Scientist: What is the starting design, and how does it sit?

Colleague: It is a 92-residue minibinder against a beta/gamma crystallin from Alphaproteobacteria. Its first and fourth helices lie against the target's strands and loops, around Ala53, Phe55 and Val64. All structures and binding outcomes here are computed predictions, not measurements.

Scientist: Here is the target: MRYVLATLTVVLGAAPALADAEPEEFRYVGDNHKWSLVCNSSGYQLKSQYPVARFVEAGVNSKVVEGIETLDLGKTCDALHNVLGKGKWCWANGGFRAEFENSSIGFPRQELTCPDPKDDKEGCGC

And the starting binder: NLSSAIAKIIALFFEAGGFYKKGGKKGKLKLSQEEIDEIAEDIIEIFSYNEDNFYDDVMDYLEEKYGIVYDKETEFQSSFANTIYNKIKRYQ

In silico complex, binder last:
């Protein structure tokens, strides 16, 4: 029994193959950084793993904004980025992409998969 | 033009903080306009040499030539190089 538990500990500790992958909560890669995903009845919400320093182009009022970013992808192809504002999103390149006035954020070859399939959205074609 | 747009982006990122001279006081990085213009031109040239390593090459360049480093851990996300990369790509 205890020797089997020690072997089980090795099996648990040996899951290094799982340790080679990105932590499940930050598995999305876009805009040169990682994001987590939360699903709800309103759509998908991605949050940056770390604070991001983002350039906001506004002519003479251009600035750099630093902070945790959120990207909400809605049921009607609407997108909302907490710094970039309102935009649209679509399925593209085997993944998805959000478009804003002066920028875009792509997540190629990455599927938005919710823990509960009922929360999955149809999205829009580009 | 592209070089002046890149210089403006560089100046804004340096003003926002996080970059500093190695061995110097942390805080806003102050450089002359001539220095910022030179950095902008050099970064555009780095893009033309090796687009695939652009992000690492820009950070190495800043440290090697100017002693400029970023104040965050290597895992901290920074959009400096990404912003400039995208600006150059959209210009083309």
């Amino acid at each position: 029994m205890r020797y089997v538990l020690a072997t089980l500990t090795v099996v648990l500790g040996a899951a290094p193959a799982l340790a080679d992958a990105e932590p499940e909560e930050f598995r999305y890669v876009g805009d040169n950084h990682k994001w987590s995903l939360v699903c709800n009845s309103s759509g998908y919400q991605l949050k940056s793993q770390y604070p991001v320093a983002r350039f906001v182009e506004a002519g003479v009022n251009s600035k750099v904004v630093e902070g945790i970013e959120t990207l909400d992808l809605g049921k009607t192809c609407d997108a909302l980025h907490n710094v970039l504002g309102k935009g649209k999103w679509c399925w593209a390149n085997g993944g998805f992409r959000a478009e804003f006035e002066n920028s875009s954020i792509g997540f190629p070859r990455q599927e938005l998969t919710c823990p509960d399939p009922k929360d999955d959205k149809e999205g829009c074609g580009c | 033009n592209l070089s002046s747009a890149i210089a403006k982006i560089i100046a804004l990122f340096f003003e926002a903080g996080g970059f500093y001279k190695k061995g110097g006081k942390k805080g806003k990085l102050k450089l002359s306009q001539e220095e910022i213009d030179e950095i902008a031109e050099d970064i555009i040239e780095i893009f033309s040499y090796n687009e695939d390593n652009f992000y690492d090459d820009v950070m190495d360049y800043l440290e090697e030539k100017y002693g400029i480093v970023y104040d965050k851990e290597t895992e901290f996300q920074s959009s400096f190089a990404n912003t400039i990369y995208n600006k150059i790509k959209r210009y083309q």

Would Ser79→Ala improve the binder?

Colleague: No, it is predicted to be a lateral change. Serine's hydrogen bond to the backbone of target Ala53 gives way to packing, and binder Tyr55 leaves target Asn32. That bond seems dispensable here. The start remains the best design so far.

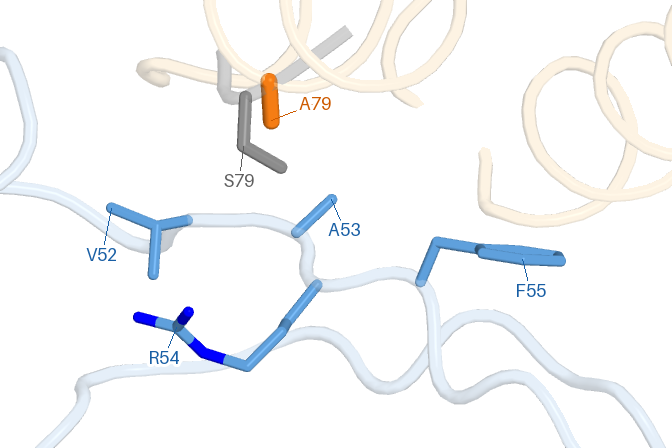
Ser79→Ala near target Ala53 and Phe55, with the old side chain gray, the new orange and the target blue. Dashes in these pictures mark polar contacts in a single prediction; the text follows the consensus of the predictions, so the two can differ.

Scientist: What would you expect Glu75→Met + Gln77→Thr to do to binding?

Colleague: Probably nothing, so we keep the start. Position 75 moves from target Tyr50 to Glu66, while 77 gives up target His33 and just grazes Ala53. Binder Phe76 and Tyr55 also lose contacts, without evident net cost.

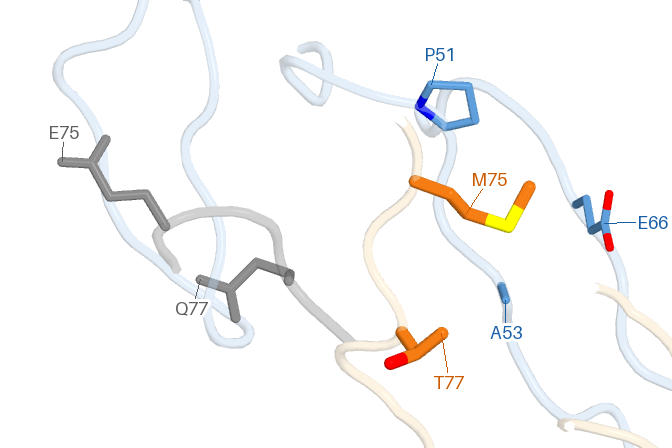
Glu75→Met + Gln77→Thr near target Pro51, Ala53 and Glu66.

Scientist: Does Leu12→Met bind worse than the best design so far?

Colleague: Yes, it is predicted to be far worse. Leucine rests against target Phe55 and Ser62, whereas the methionine candidate has no reliable placement. That spot may need leucine's branched shape over a flexible chain.

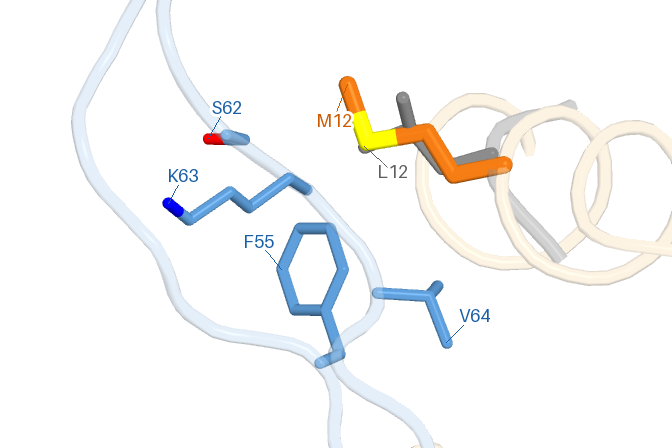
Leu12→Met beside target Phe55 and Ser62.

Scientist: If I order Phe76→Glu + Ser79→Ala, should I expect better or worse binding?

Colleague: Much worse, with no dependable pose. Ser79→Ala alone is neutral, which points to position 76. Replacing the ring against target Pro51 with a charge probably sacrifices useful nonpolar packing.

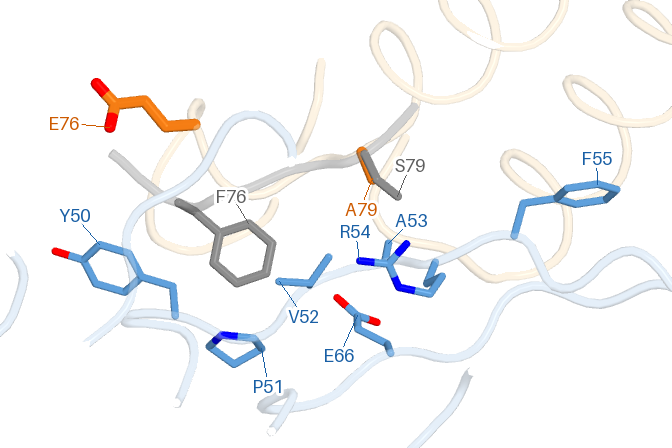
Phe76→Glu + Ser79→Ala near target Pro51 and Ala53.

Scientist: True or false: Phe13→Tyr + Ala16→Glu would boost affinity.

Colleague: False; predicted affinity falls sharply. Phe13 covers target Ala53, Phe55 and Val64, and Ala16 also meets Val64, but this candidate's position is uncertain. A carboxylate crowded against valine could be costly, though the pair doesn't isolate it.

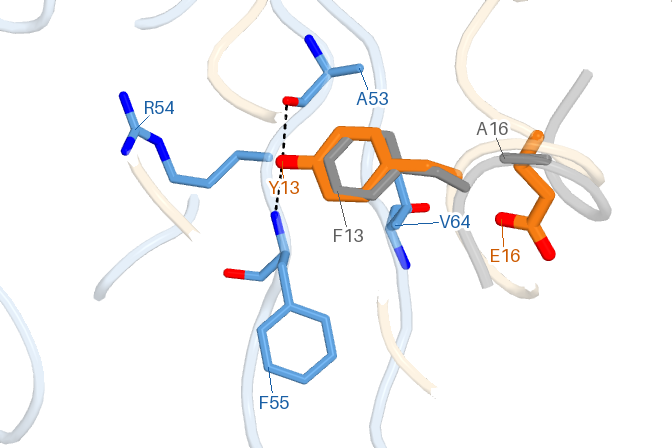
Phe13→Tyr + Ala16→Glu beside target Ala53, Phe55 and Val64.

Scientist: Is Lys8→Thr + Thr83→Leu a weaker or stronger partner?

Colleague: Weaker, the prediction suggests, and its docking is unclear. Lys8 hydrogen-bonds to the backbone of target Gly59, and Thr83 touches target Phe55. Threonine may be too short for that bond, or leucine too bulky beside the ring.

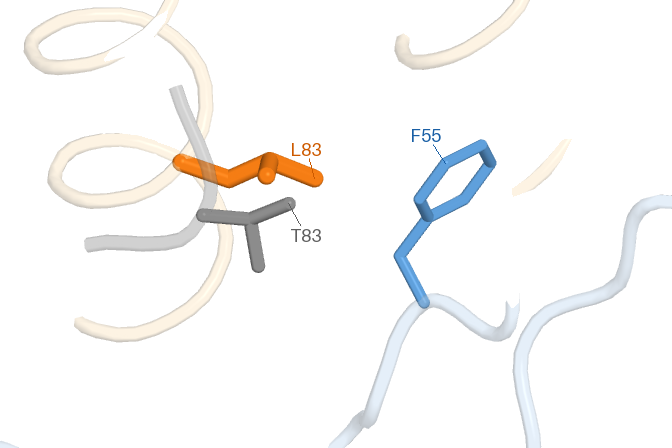
Thr83→Leu beside target Phe55.

Scientist: Would Lys8→His + Lys72→Gly be an improvement?

Colleague: No, a large predicted setback, leaving no trustworthy pose. Histidine may fail to reach target Gly59 as lysine does. Lys72 has no steady target contact, but glycine could loosen its loop, so either might be responsible.

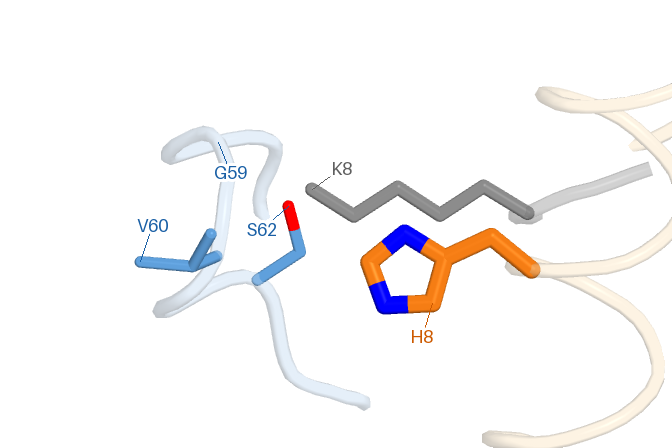
Lys8→His near target Gly59, Val60 and Ser62.

Scientist: What do you expect from Phe13→Arg?

Colleague: Probably far weaker binding, and the modelled complex is unreliable. The substitution trades a ring for a charge at the nonpolar patch of target Ala53, Phe55 and Val64, where burying it would likely be expensive.

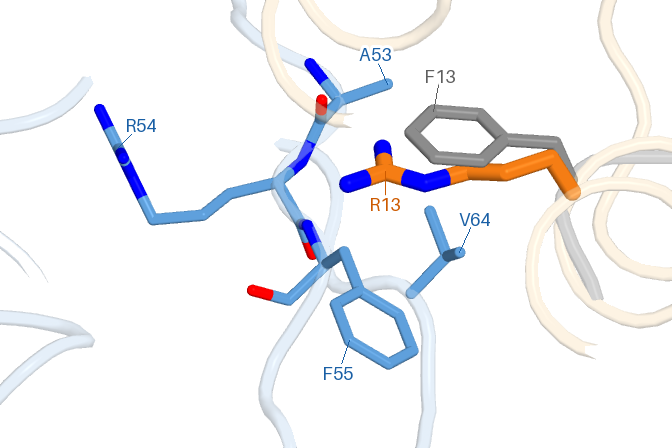
Phe13→Arg beside target Ala53, Phe55 and Val64.

Scientist: Is Glu73→His worse than the best design so far?

Colleague: No, it is predicted to be better, and we carry it forward. This loop glutamate has no lasting target contact, whereas histidine lies against target Tyr50. Ring-to-ring packing plausibly helps, even though binder Tyr55 loses target Asn32.

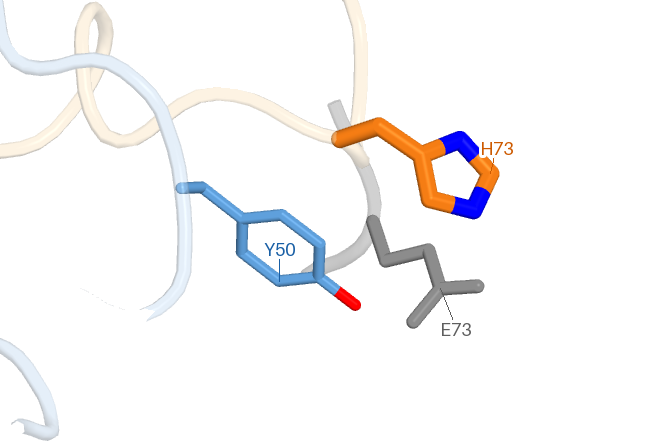
Glu73→His beside target Tyr50.

Scientist: If I order Ile9→Thr + Phe13→Asp on that background, is it better or worse?

Colleague: Far worse; predicted binding drops and no convincing pose emerges. Both original side chains lean on target Phe55. Smaller, polar replacements probably strip away its hydrophobic cover, though their shares can't be separated.

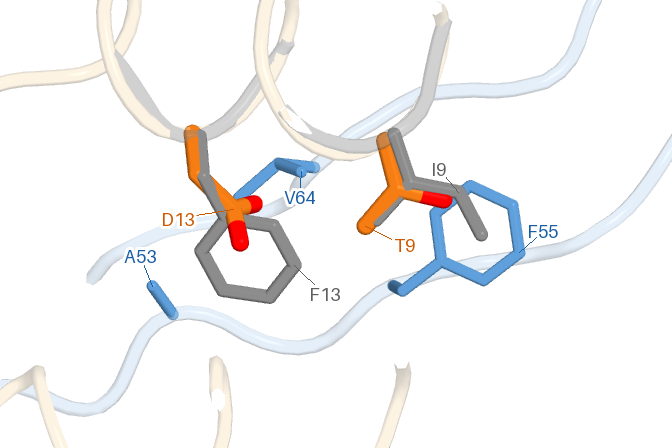
Ile9→Thr + Phe13→Asp near target Ala53, Phe55 and Val64.

Scientist: True or false: Ser79→Asn + Ala81→Leu would raise affinity.

Colleague: True, predicted affinity goes up, making this the best design so far. Like serine, asparagine touches target Ala53 and hydrogen-bonds to its backbone. Position 81 has no steady target contact either way, so these contacts don't explain the gain.

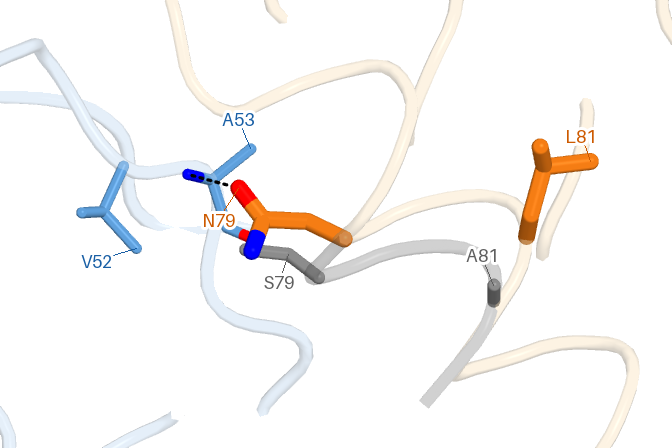
Ser79→Asn + Ala81→Leu near target Val52 and Ala53.

Scientist: Is Phe13→Leu + His73→Asn a weaker or stronger partner?

Colleague: Much weaker in the prediction, with no clear placement. Two rings go at once, one from the patch around target Phe55 and one from target Tyr50. Leucine stays hydrophobic but may cover too little; either loss could matter.

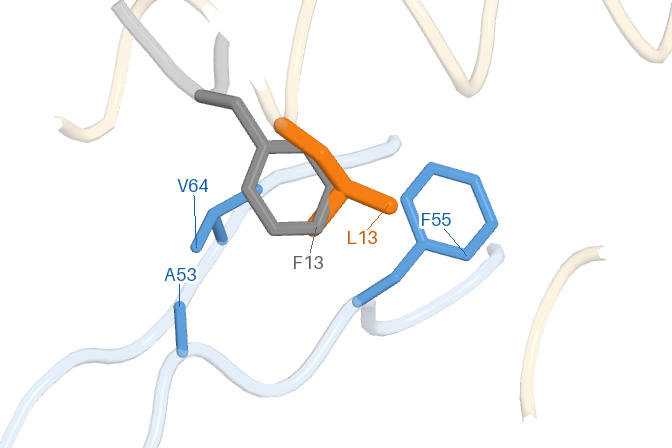
Phe13→Leu beside target Ala53, Phe55 and Val64.

Scientist: Would Glu75→Asp + Lys87→Arg improve on the best design so far?

Colleague: No, it is a predicted setback. By now Glu75 packs against target His33, Tyr50 and Val52, with a backbone-to-backbone hydrogen bond to Pro51. The shorter aspartate loses Val52, and binder His73 slips off Tyr50. Arginine retains the salt bridge to target Glu57, so reduced packing seems the likelier cause.

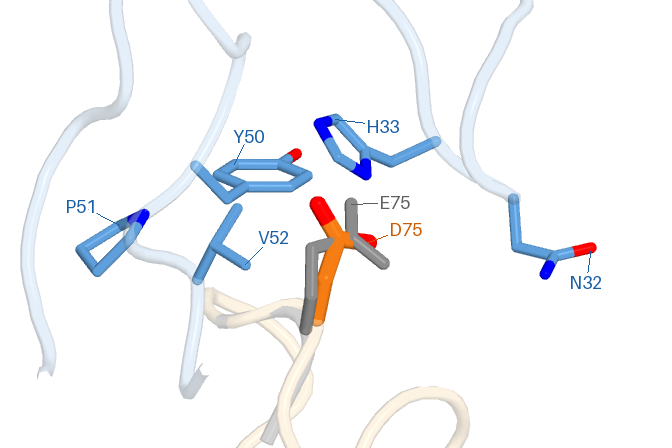
Glu75→Asp among target His33, Tyr50, Pro51 and Val52.

Scientist: What would you expect Thr74→Ser + Glu75→Ile to do?

Colleague: Probably weaken binding greatly. Thr74 only brushes target Tyr50 and Pro51, but now neither position holds a contact, and binder Phe76 loses target Pro51, Val52 and Glu66. Isoleucine's branching near the backbone might disturb this stretch, although serine could contribute.

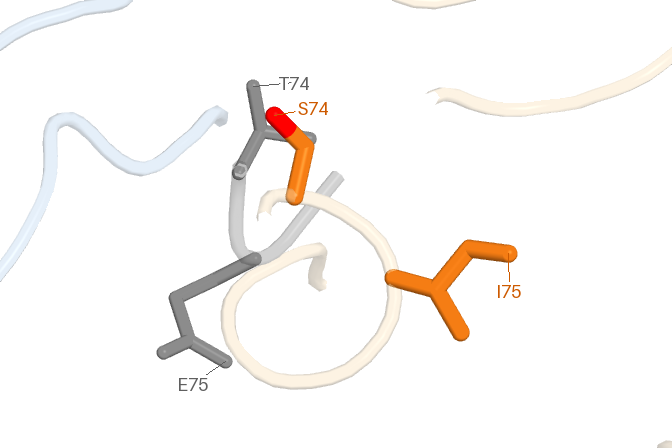
Thr74→Ser + Glu75→Ile, with no target residue close enough to draw.

Scientist: Is Phe13→Tyr + Glu75→Tyr worse than the best design so far?

Colleague: No, it is predicted to be better and takes that place. Tyr13 preserves phenylalanine's packing and adds a hydrogen bond to the backbone of target Ala53. Tyr75 keeps glutamate's contacts, reaches target Gln49 and hydrogen-bonds to the backbone of target Lys34. Binder Asn79 also gains a bond to target His33.

Both tyrosines combine a broad ring with a hydrogen-bonding tip, though neither can take sole credit. Since Tyr13 fits here, Ala16→Glu looks the likelier culprit in the earlier pair.

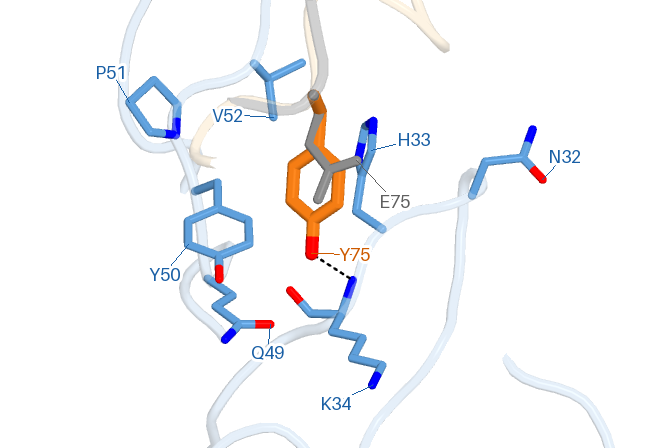
Glu75→Tyr among target His33, Lys34, Gln49, Tyr50 and Val52.

Scientist: If I order Asn79→Ser on that background, is it better or worse?

Colleague: Worse; predicted binding drops, so asparagine stays. Serine keeps the contacts with target Ala53 but loses the hydrogen bond to target His33, probably for lack of reach. Binder Leu12 also leaves target Lys63, and a new bond from binder Tyr13 to the backbone of target Phe55 doesn't compensate.

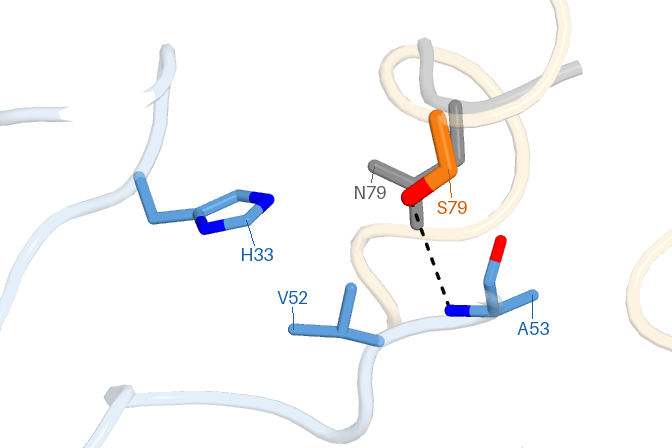
Asn79→Ser near target His33, Val52 and Ala53.

Scientist: Which design comes out best overall?

Colleague: The one with Phe13→Tyr + Glu73→His + Glu75→Tyr + Ser79→Asn + Ala81→Leu. It is predicted to bind far better than the start, with a confidently modelled interface.

Its sequence is: NLSSAIAKIIALYFEAGGFYKKGGKKGKLKLSQEEIDEIAEDIIEIFSYNEDNFYDDVMDYLEEKYGIVYDKHTYFQSNFLNTIYNKIKRYQ

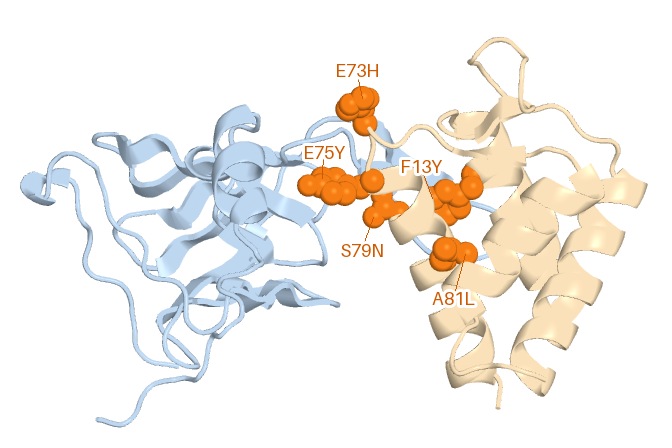
The final complex, with the target pale blue, the binder pale orange and side chains that differ from the start as orange spheres.

Scientist: So what does this target want from a binder?

Colleague: The predictions favor hydrophobic cover over target Phe55 and its neighbors, from binder Ile9, Leu12 and an aromatic ring at 13. They favor more rings along target Tyr50 to Val52, supplied by binder His73, Tyr75 and Phe76.

Polar groups do well where they have partners: binder Tyr13 and Asn79 bond to the backbone of target Ala53, and Asn79 also reaches target His33. Binder Lys8 meets the backbone of target Val60 in the final model, while binder Lys87 and Arg90 pair with target Glu57.

In the binder, the predictions argue against methionine at 12, arginine at 13 and serine in place of Asn79. With less certainty, since these come from paired substitutions, they also disfavor acidic residues at 13, 16 or 76, shortening Lys8, and aspartate or isoleucine at 75.